User: The target is a bacterial DUF6883 domain-containing protein: MSLDYIFKPGADHGKNVVFESLGYTADDSATLSEIWQTQAAQKYANGDFTLGKADQYGQRINIEIALPGKGGASRQTSYLQSGWMIQPDGSLKLNTPFSGFTRSRP

The starting antibody Fv, with its heavy (HC) and light (LC) chains each numbered sequentially, is: VH: QITLKESGPTLVKPTQTLTLTCTVSGFSLTEYPVHWIRQPPGKALEWLGVILPNDNKRYNAAFMSRLTITKDNSKNQVVLTMNNMDPVDTATYYCARNYGSSSHFAYWGQGTLVTVSS VL: DIQMTQSPSSLSASVGDRVTITCKASQDVILFVAWYQQKPGKAPKLLIYDSSTRATGVPDRFSGSGYGTDFTFTISSLQPEDIATYFCQQSNKLPKTFGQGTKLEIK

In silico complex, binder last:
């Protein structure tokens, strides 16, 4: 998958700000895709996910991604909720790379 | 208040089947997974497996041939069944739950010691 | 399976001392390491998860760090109630695996 669209002019402006605040730019699209794919595949295999909506297109799941910062943000890690669809062959398709931070706890 | 409590026999003879029940409160088994973990006396903790909200399971391969985890959502119960018990299976058995979508165990039952001996 | 090797296996220190325990994973676990405290006859208590995040209600003297394969747990100023065994745990790959433990005693 590609995350290039997050950094494109006229795209969802809220999402690009999150990644840029951690030091990521459009040049990092392949790195971000690898982080998402690697962590999601492993967490799915581990059962470390929560259920989302299920409908005629399948079962959605939510997976927390740990994203370390770059450059000036390198000591910072953000925890981002991502949305995925379980495919008929058991693989995961990314629906939403970021729907919110997950580290708001009581 | 989130709680988990293990119950079942404390003494099992070799070759017998162990059945332990984890009774949960303060959360729904349709929303959160429940894990089984054991600790032989004086030794490291061993993760046994997990049952997910959608009833899918993941087992430690070392135990997979004789381990079954099931649940009853309406009774708030998760059941561990382990066949062909051996003295090396003597351990304190725990059920545990993750914290949110975290991969780490914030909530543990008090544990139950199961002794396997003639 | 990913092996978690702790050092040291036991440790004796004085109240007020800085205590450091290390854990080495046999494979990359990113940051998915937790630290637990266990007192005799009790279930483990989660102190640190995802390498450096303190669990709710855990005092500031407990901290953790690390990424990849090398992880460190620190008690900045040892207190009498910190007598316990401490374990690391990785959750990057199944089976989730625990270190053998470090028994901490007060001189």
């Amino acid at each position: 998958m590609s995350l290039d669209y997050i950094f494109k002019p006229g795209a969802d402006h809220g999402k690009n700000v999150v990644f840029e605040s951690l030091g990521y730019t459009a040049d990092d699209s392949a790195t971000l895709s690898e982080i998402w794919q690697t962590q999601a595949a492993q967490k799915y295999a581990n059962g470390d996910f929560t259920l989302g909506k299920a409908d005629q297109y399948g079962q959605r799941i939510n997976i927390e991604i740990a994203l370390p910062g770059k450059g000036g943000a390198s000591r910072q890690t953000s925890y981002l909720q991502s949305g995925w669809m379980i495919q008929p062959d058991g693989s995961l398709k990314l629906n939403t790379p970021f729907s919110g931070f997950t580290r708001s706890r009581p | 208040q989130i709680t988990l409590k293990e119950s079942g026999p404390t003494l099992v003879k070799p070759t017998q089947t162990l059945t332990l029940t984890c009774t949960v409160s303060g959360f729904s088994l349709t929303e959160y997974p429940v894990h089984w973990i054991r600790q032989p006396p004086g030794k490291a903790l061993e993760w046994l497996g997990v049952i997910l909200p959608n009833d899918n399971k993941r087992y430690n391969a070392a135990f997979m041939s004789r381990l079954t985890i099931t649940k009853d959502n309406s009774k708030n119960q998760v059941v561990l069944t382990m066949n062909n018990m051996d003295p090396v299976d003597t351990a304190t058995y725990y059920c545990a739950r993750n914290y949110g979508s975290s991969s780490h165990f914030a909530y543990w039952g008090q544990g139950t010691l199961v002794t396997v001996s003639s | 399976d990913i092996q978690m090797t702790q050092s040291p296996s036991s440790l004796s220190a004085s109240v007020g001392d800085r205590v450091t325990i290390t854990c080495k994973a046999s494979q990359d676990v990113i940051l998915f390491v937790a630290w637990y405290q266990q007192k005799p006859g009790k279930a483990p208590k989660l102190l640190i998860y995802d390498s450096s995040t303190r669990a709710t209600g855990v005092p500031d003297r407990f901290s953790g760090s690390g990424y990849g394969t090398d992880f460190t747990f620190t008690i900045s100023s040892l207190q009498p109630e910190d007598i316990a065994t401490y374990f690391c745990q990785q959750s990057n790959k199944l089976p989730k695996t625990f270190g053998q433990g470090t028994k901490l005693e007060i001189k």

Reply: All structures and binding outcomes here are predictions, with no experiment behind them.

User: What happens with HC Arg58Tyr and LC Tyr49Trp?

Reply: Predicted affinity falls sharply, so the start remains the baseline. There, HC Arg58 hydrogen-bonds to the backbone of target Tyr44 and Ala45, while LC Tyr49 packs against and hydrogen-bonds to target Arg103. The replacements may fail to reproduce these bonds, but the mutant cannot be placed reliably.

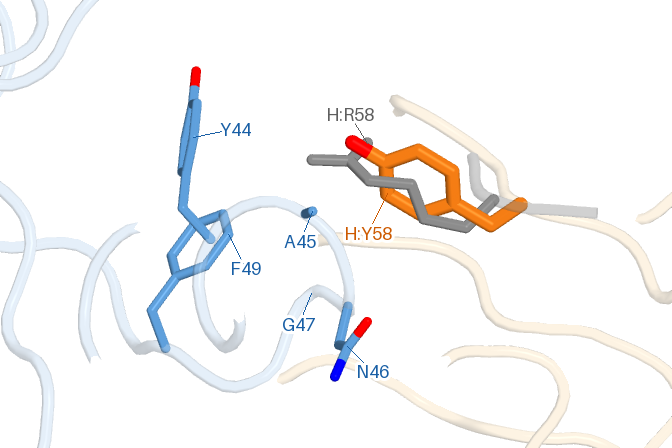
HC Arg58Tyr near target Tyr44 and Ala45, with the old side chain gray, the new one orange and the target blue. The close-ups each come from a single predicted structure, whose polar contacts are dashed; the text counts only contacts that most of the models share.

User: And HC Ser103Tyr with LC Lys96Glu?

Reply: This mutant comes out far behind in the prediction. In the baseline, target Asp48 takes a hydrogen bond from HC Ser103 and forms a salt bridge with LC Lys96. The new pose is uncertain, but glutamate could repel Asp48 and tyrosine could crowd it.

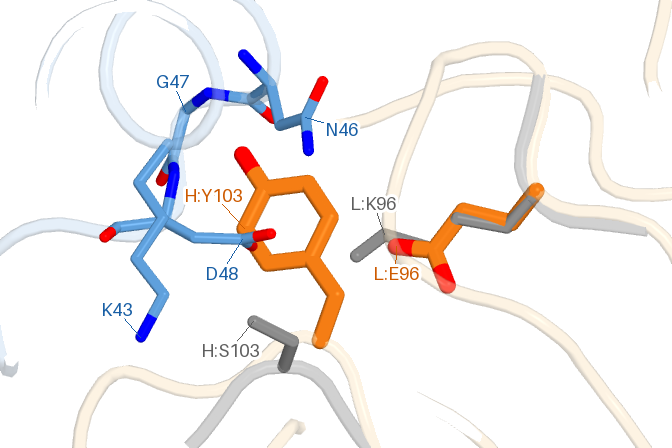
HC Ser103Tyr and LC Lys96Glu, overlaid on the baseline pose near target Asp48.

User: What about HC Tyr99His with LC Asp50Ile?

Reply: It is predicted to bind far worse, with no dependable pose. HC Tyr99 has no stable target contact to lose. LC Asp50, though close to the like-charged target Glu64, packs against target Tyr79 and forms a salt bridge with Arg103 that isoleucine cannot make.

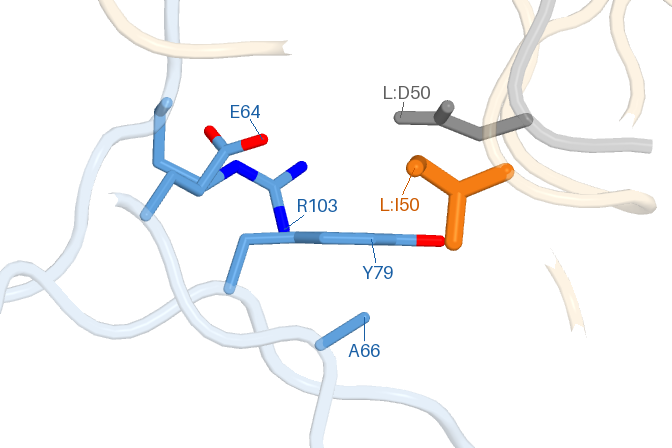
LC Asp50Ile near target Glu64, Tyr79 and Arg103.

User: How does HC Arg58Gly with LC Asp50Ser fare?

Reply: Predicted affinity drops steeply, and the binding mode is unresolved. Glycine has no side chain to reach the target backbone, and serine has no charge to pair with target Arg103. Either loss could be responsible.

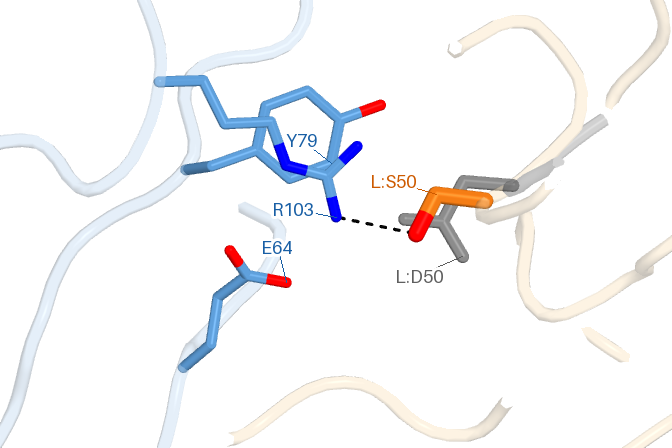
LC Asp50Ser beside target Glu64, Tyr79 and Arg103.

User: What do LC Ile30Leu and LC Asn92Phe do?

Reply: Predicted affinity rises, and this mutant becomes the baseline. LC Leu30 grazes target Gln39, where isoleucine has no lasting contact. LC Phe92 keeps the backbone hydrogen bond to target Asn46 and trades the one to Gln42 for packing against that residue. The ring may cover more surface, though the mutations' effects cannot be separated.

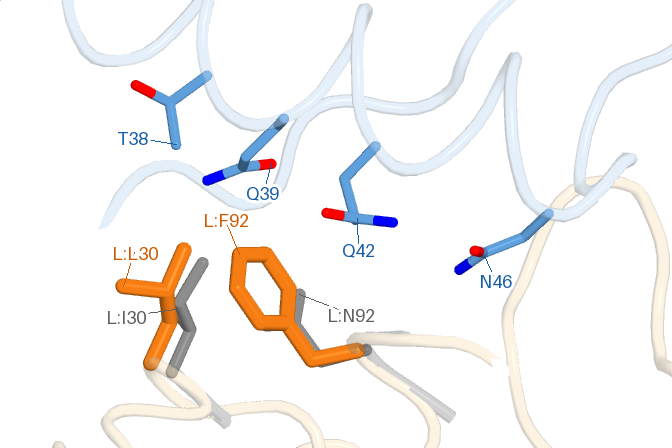
LC Asn92Phe and Ile30Leu near target Gln39, Gln42 and Asn46.

User: And HC Arg58Phe with LC Ser91His?

Reply: The pair lands far behind in the prediction, without a trustworthy pose. Phenylalanine cannot replace arginine's hydrogen bonds, and histidine may crowd the spot where the LC Ser91 backbone bonds to target Asn46. All three HC Arg58 replacements fare badly, though each comes with another mutation.

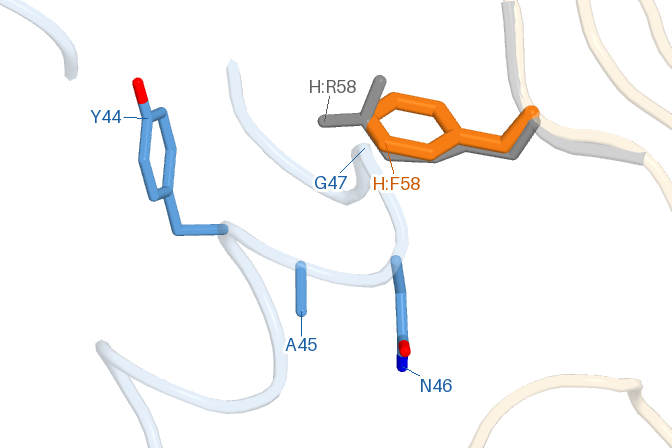
HC Arg58Phe, overlaid on the baseline pose near target Tyr44 and Ala45.

User: What does HC Leu52Gln do alone?

Reply: The mutant is predicted to bind worse. Glutamine still rests on target Gly47 and Phe49, but the HC Ser103 hydrogen bond to target Asp48 and the LC Asp50 salt bridge to target Arg103 disappear. Nonpolar leucine probably seats better on this patch.

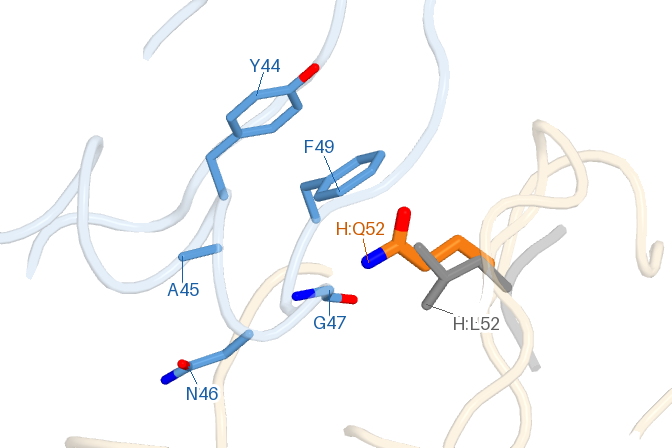
HC Leu52Gln by target Gly47 and Phe49.

User: How about HC Pro53Ala with LC Phe32Val?

Reply: Predicted affinity falls. HC Ala53 packs more closely against target Leu51, and other HC contacts form. But LC Phe32 spans target Gln39, Lys43 and Ala66, whereas valine only brushes Gln42, and LC Leu31 and Lys93 lose their packing too. Valine is plausibly too small here.

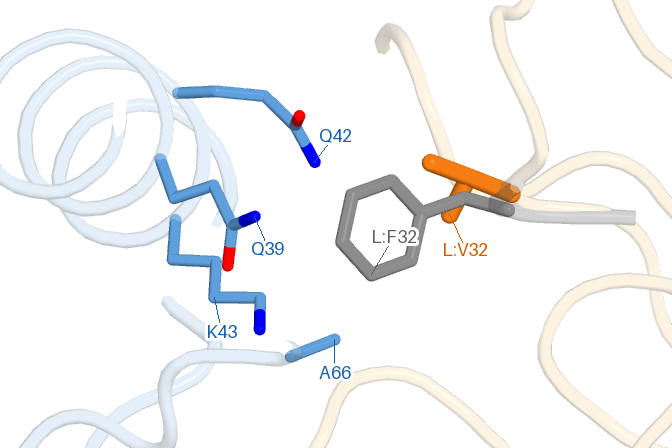
LC Phe32Val among target Gln39, Gln42, Lys43 and Ala66.

User: And HC Gly100Ser with LC Phe92Asn?

Reply: This one comes out behind in the prediction. HC Ser100, like the glycine, makes only glancing contact. LC Asn92 keeps the backbone bond to target Asn46 but gives up packing on Gln42, and contacts elsewhere are both gained and lost. That fits a preference for phenylalanine without isolating it.

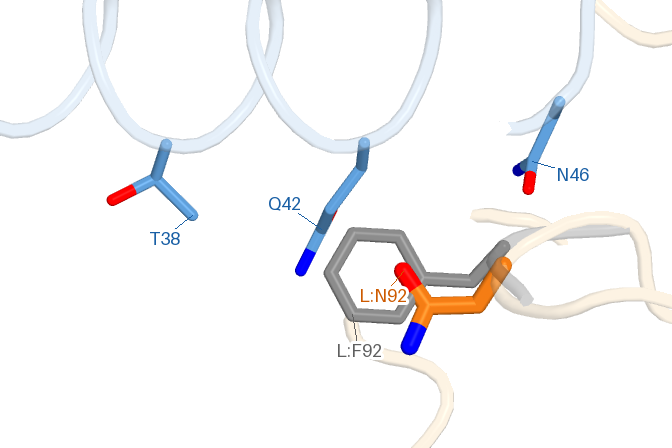
LC Phe92Asn near target Gln42 and Asn46.

User: What happens with HC Pro33Asn?

Reply: It is predicted to bind better and becomes the baseline. Proline only skims target Gly47, while asparagine hydrogen-bonds to its backbone. The gain likely comes from supplying a donor, which proline lacks.

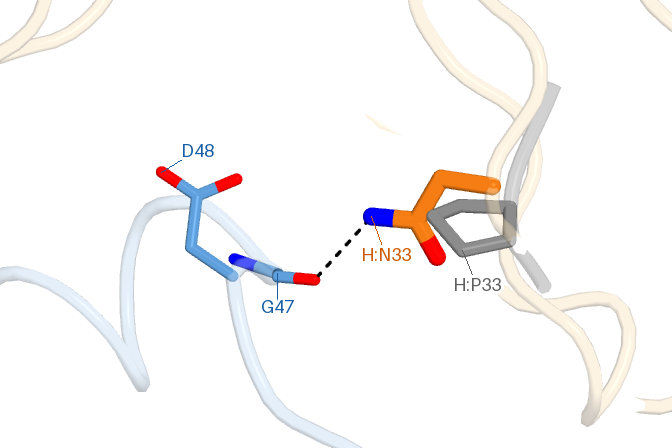
HC Pro33Asn beside target Gly47 and Asp48.

User: What about LC Leu31Tyr with LC Leu94Lys?

Reply: Predicted affinity falls. LC Tyr31 keeps leucine's packing on target Ala66, reaches Pro68, and hydrogen-bonds to Gln39 and the Ala66 backbone. LC Lys94 swaps packing on target Asn46 for a backbone hydrogen bond, and LC Ser91 gains one too. The lost packing may matter, but the contacts do not clearly explain the result.

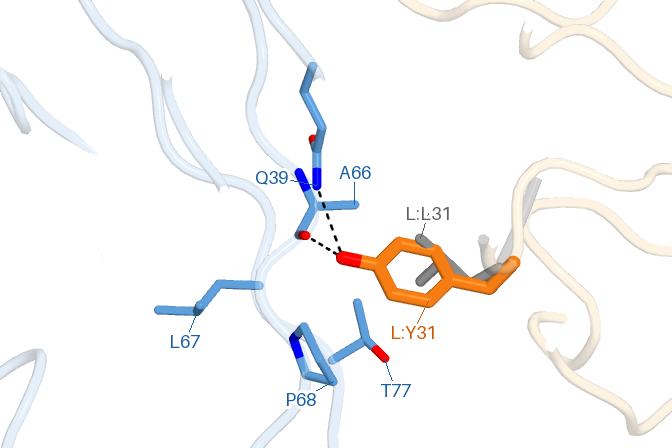
LC Leu31Tyr near target Gln39, Ala66 and Pro68.

User: How does HC Leu52His with LC Leu31Val do?

Reply: The prediction puts it behind the baseline. HC His52 stays on target Gly47 and Phe49 and adds hydrogen bonds to the backbone of Ala45 and Gly47, while LC Val31 hardly reaches target Ala66. The pose shifts, breaking bonds from HC Arg58 to target Ala45 and from LC Asp50 and Thr53 to target Tyr79. These losses may outweigh the new bonds.

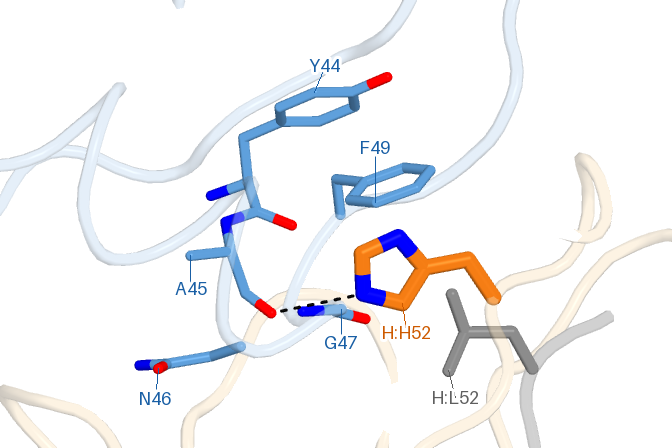
HC Leu52His by target Ala45, Gly47 and Phe49.

User: And HC Asn54Asp with HC His104Pro?

Reply: This mutant comes out ahead in the prediction and is the new baseline. HC Asp54 touches target Leu51 less than asparagine does, and HC Pro104 grazes target Pro106, where histidine has no stable contact. Meanwhile, HC Tyr99 gains packing on target Ser104, and LC Tyr49 bonds to the backbone of target Pro106. The benefit may therefore be indirect, and neither mutation alone can be credited.

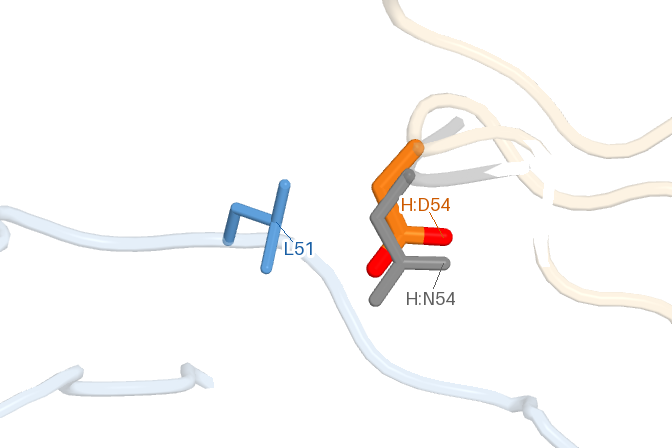
HC Asn54Asp next to target Leu51.

User: What do LC Phe32Trp and LC Phe92Arg do?

Reply: Predicted affinity falls a long way. LC Trp32 keeps target Gln39 and Lys43 but exchanges Ala66 for Gln42, while LC Arg92 retains phenylalanine's contacts. LC Leu31 and Lys93 lose their packing, though HC Pro53 and LC Ser91 gain contacts. Such modest changes leave the size of the drop unexplained.

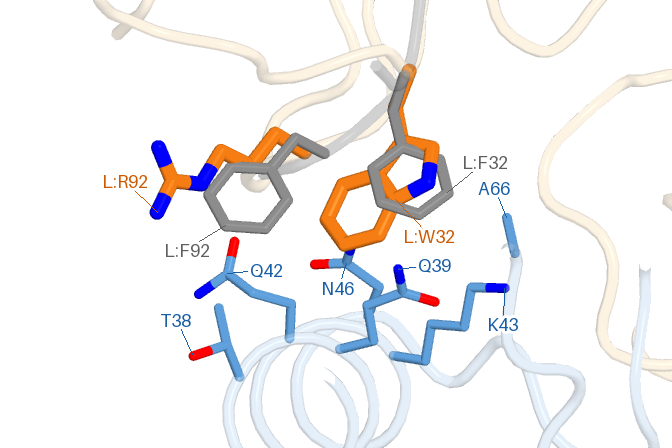
LC Phe32Trp and Phe92Arg near target Gln39, Gln42, Lys43 and Asn46.

User: And LC Leu94Ser?

Reply: It is predicted to bind worse, so the baseline stands. Leucine's packing on target Asn46 gives way to backbone hydrogen bonds from LC Ser94 and Ser91, and LC Thr53 stops packing against target Tyr79. As with lysine here, the extra bonds seem a poor substitute for nonpolar contact.

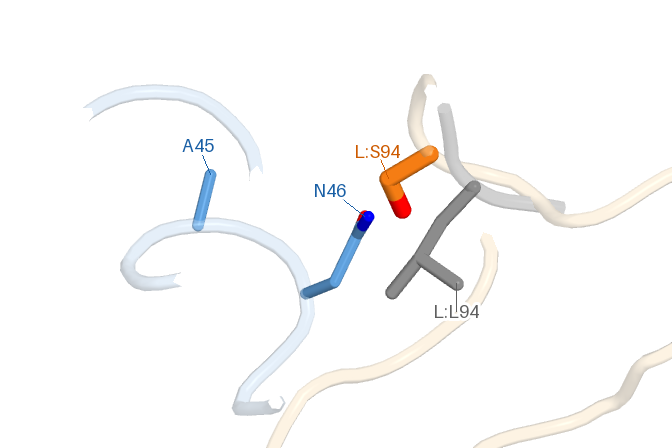
LC Leu94Ser beside target Ala45 and Asn46.

User: Which design ranks highest overall?

Reply: The one carrying HC Pro33Asn, Asn54Asp and His104Pro with LC Ile30Leu and Asn92Phe, which is predicted to bind far better than the start: VH: QITLKESGPTLVKPTQTLTLTCTVSGFSLTEYNVHWIRQPPGKALEWLGVILPDDNKRYNAAFMSRLTITKDNSKNQVVLTMNNMDPVDTATYYCARNYGSSSPFAYWGQGTLVTVSS VL: DIQMTQSPSSLSASVGDRVTITCKASQDVLLFVAWYQQKPGKAPKLLIYDSSTRATGVPDRFSGSGYGTDFTFTISSLQPEDIATYFCQQSFKLPKTFGQGTKLEIK

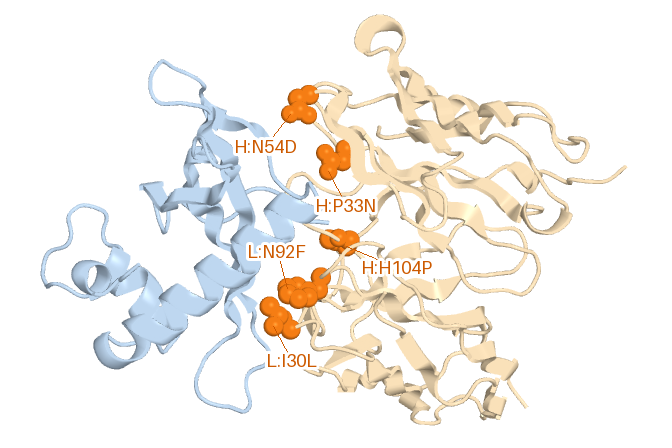
The final complex, with the target pale blue, the binder pale orange and the mutated side chains as orange spheres.

User: What does this target want from a binder?

Reply: The predictions favor polar partners along target Tyr44 to Asp48: HC Arg58 and Asn33 for the backbone, and positive LC Lys96 for Asp48. Around them they favor nonpolar packing, with HC Leu52 on target Gly47 and Phe49, LC Leu94 on target Asn46, LC Phe32 and Phe92 against the target helix, and LC Leu31 on target Ala66. LC Tyr49 and acidic Asp50 hold an arginine in the target's tail, Arg103 at the start and Arg105 in the final design, where HC Tyr99 also packs.

Single mutations support only HC Asn33, HC Leu52 and LC Leu94, so the rest is less certain. The predictions disfavor removing the charged partners, putting an acid beside target Asp48, resizing LC Phe32, and trading the interface leucines for polar residues, even when that adds hydrogen bonds.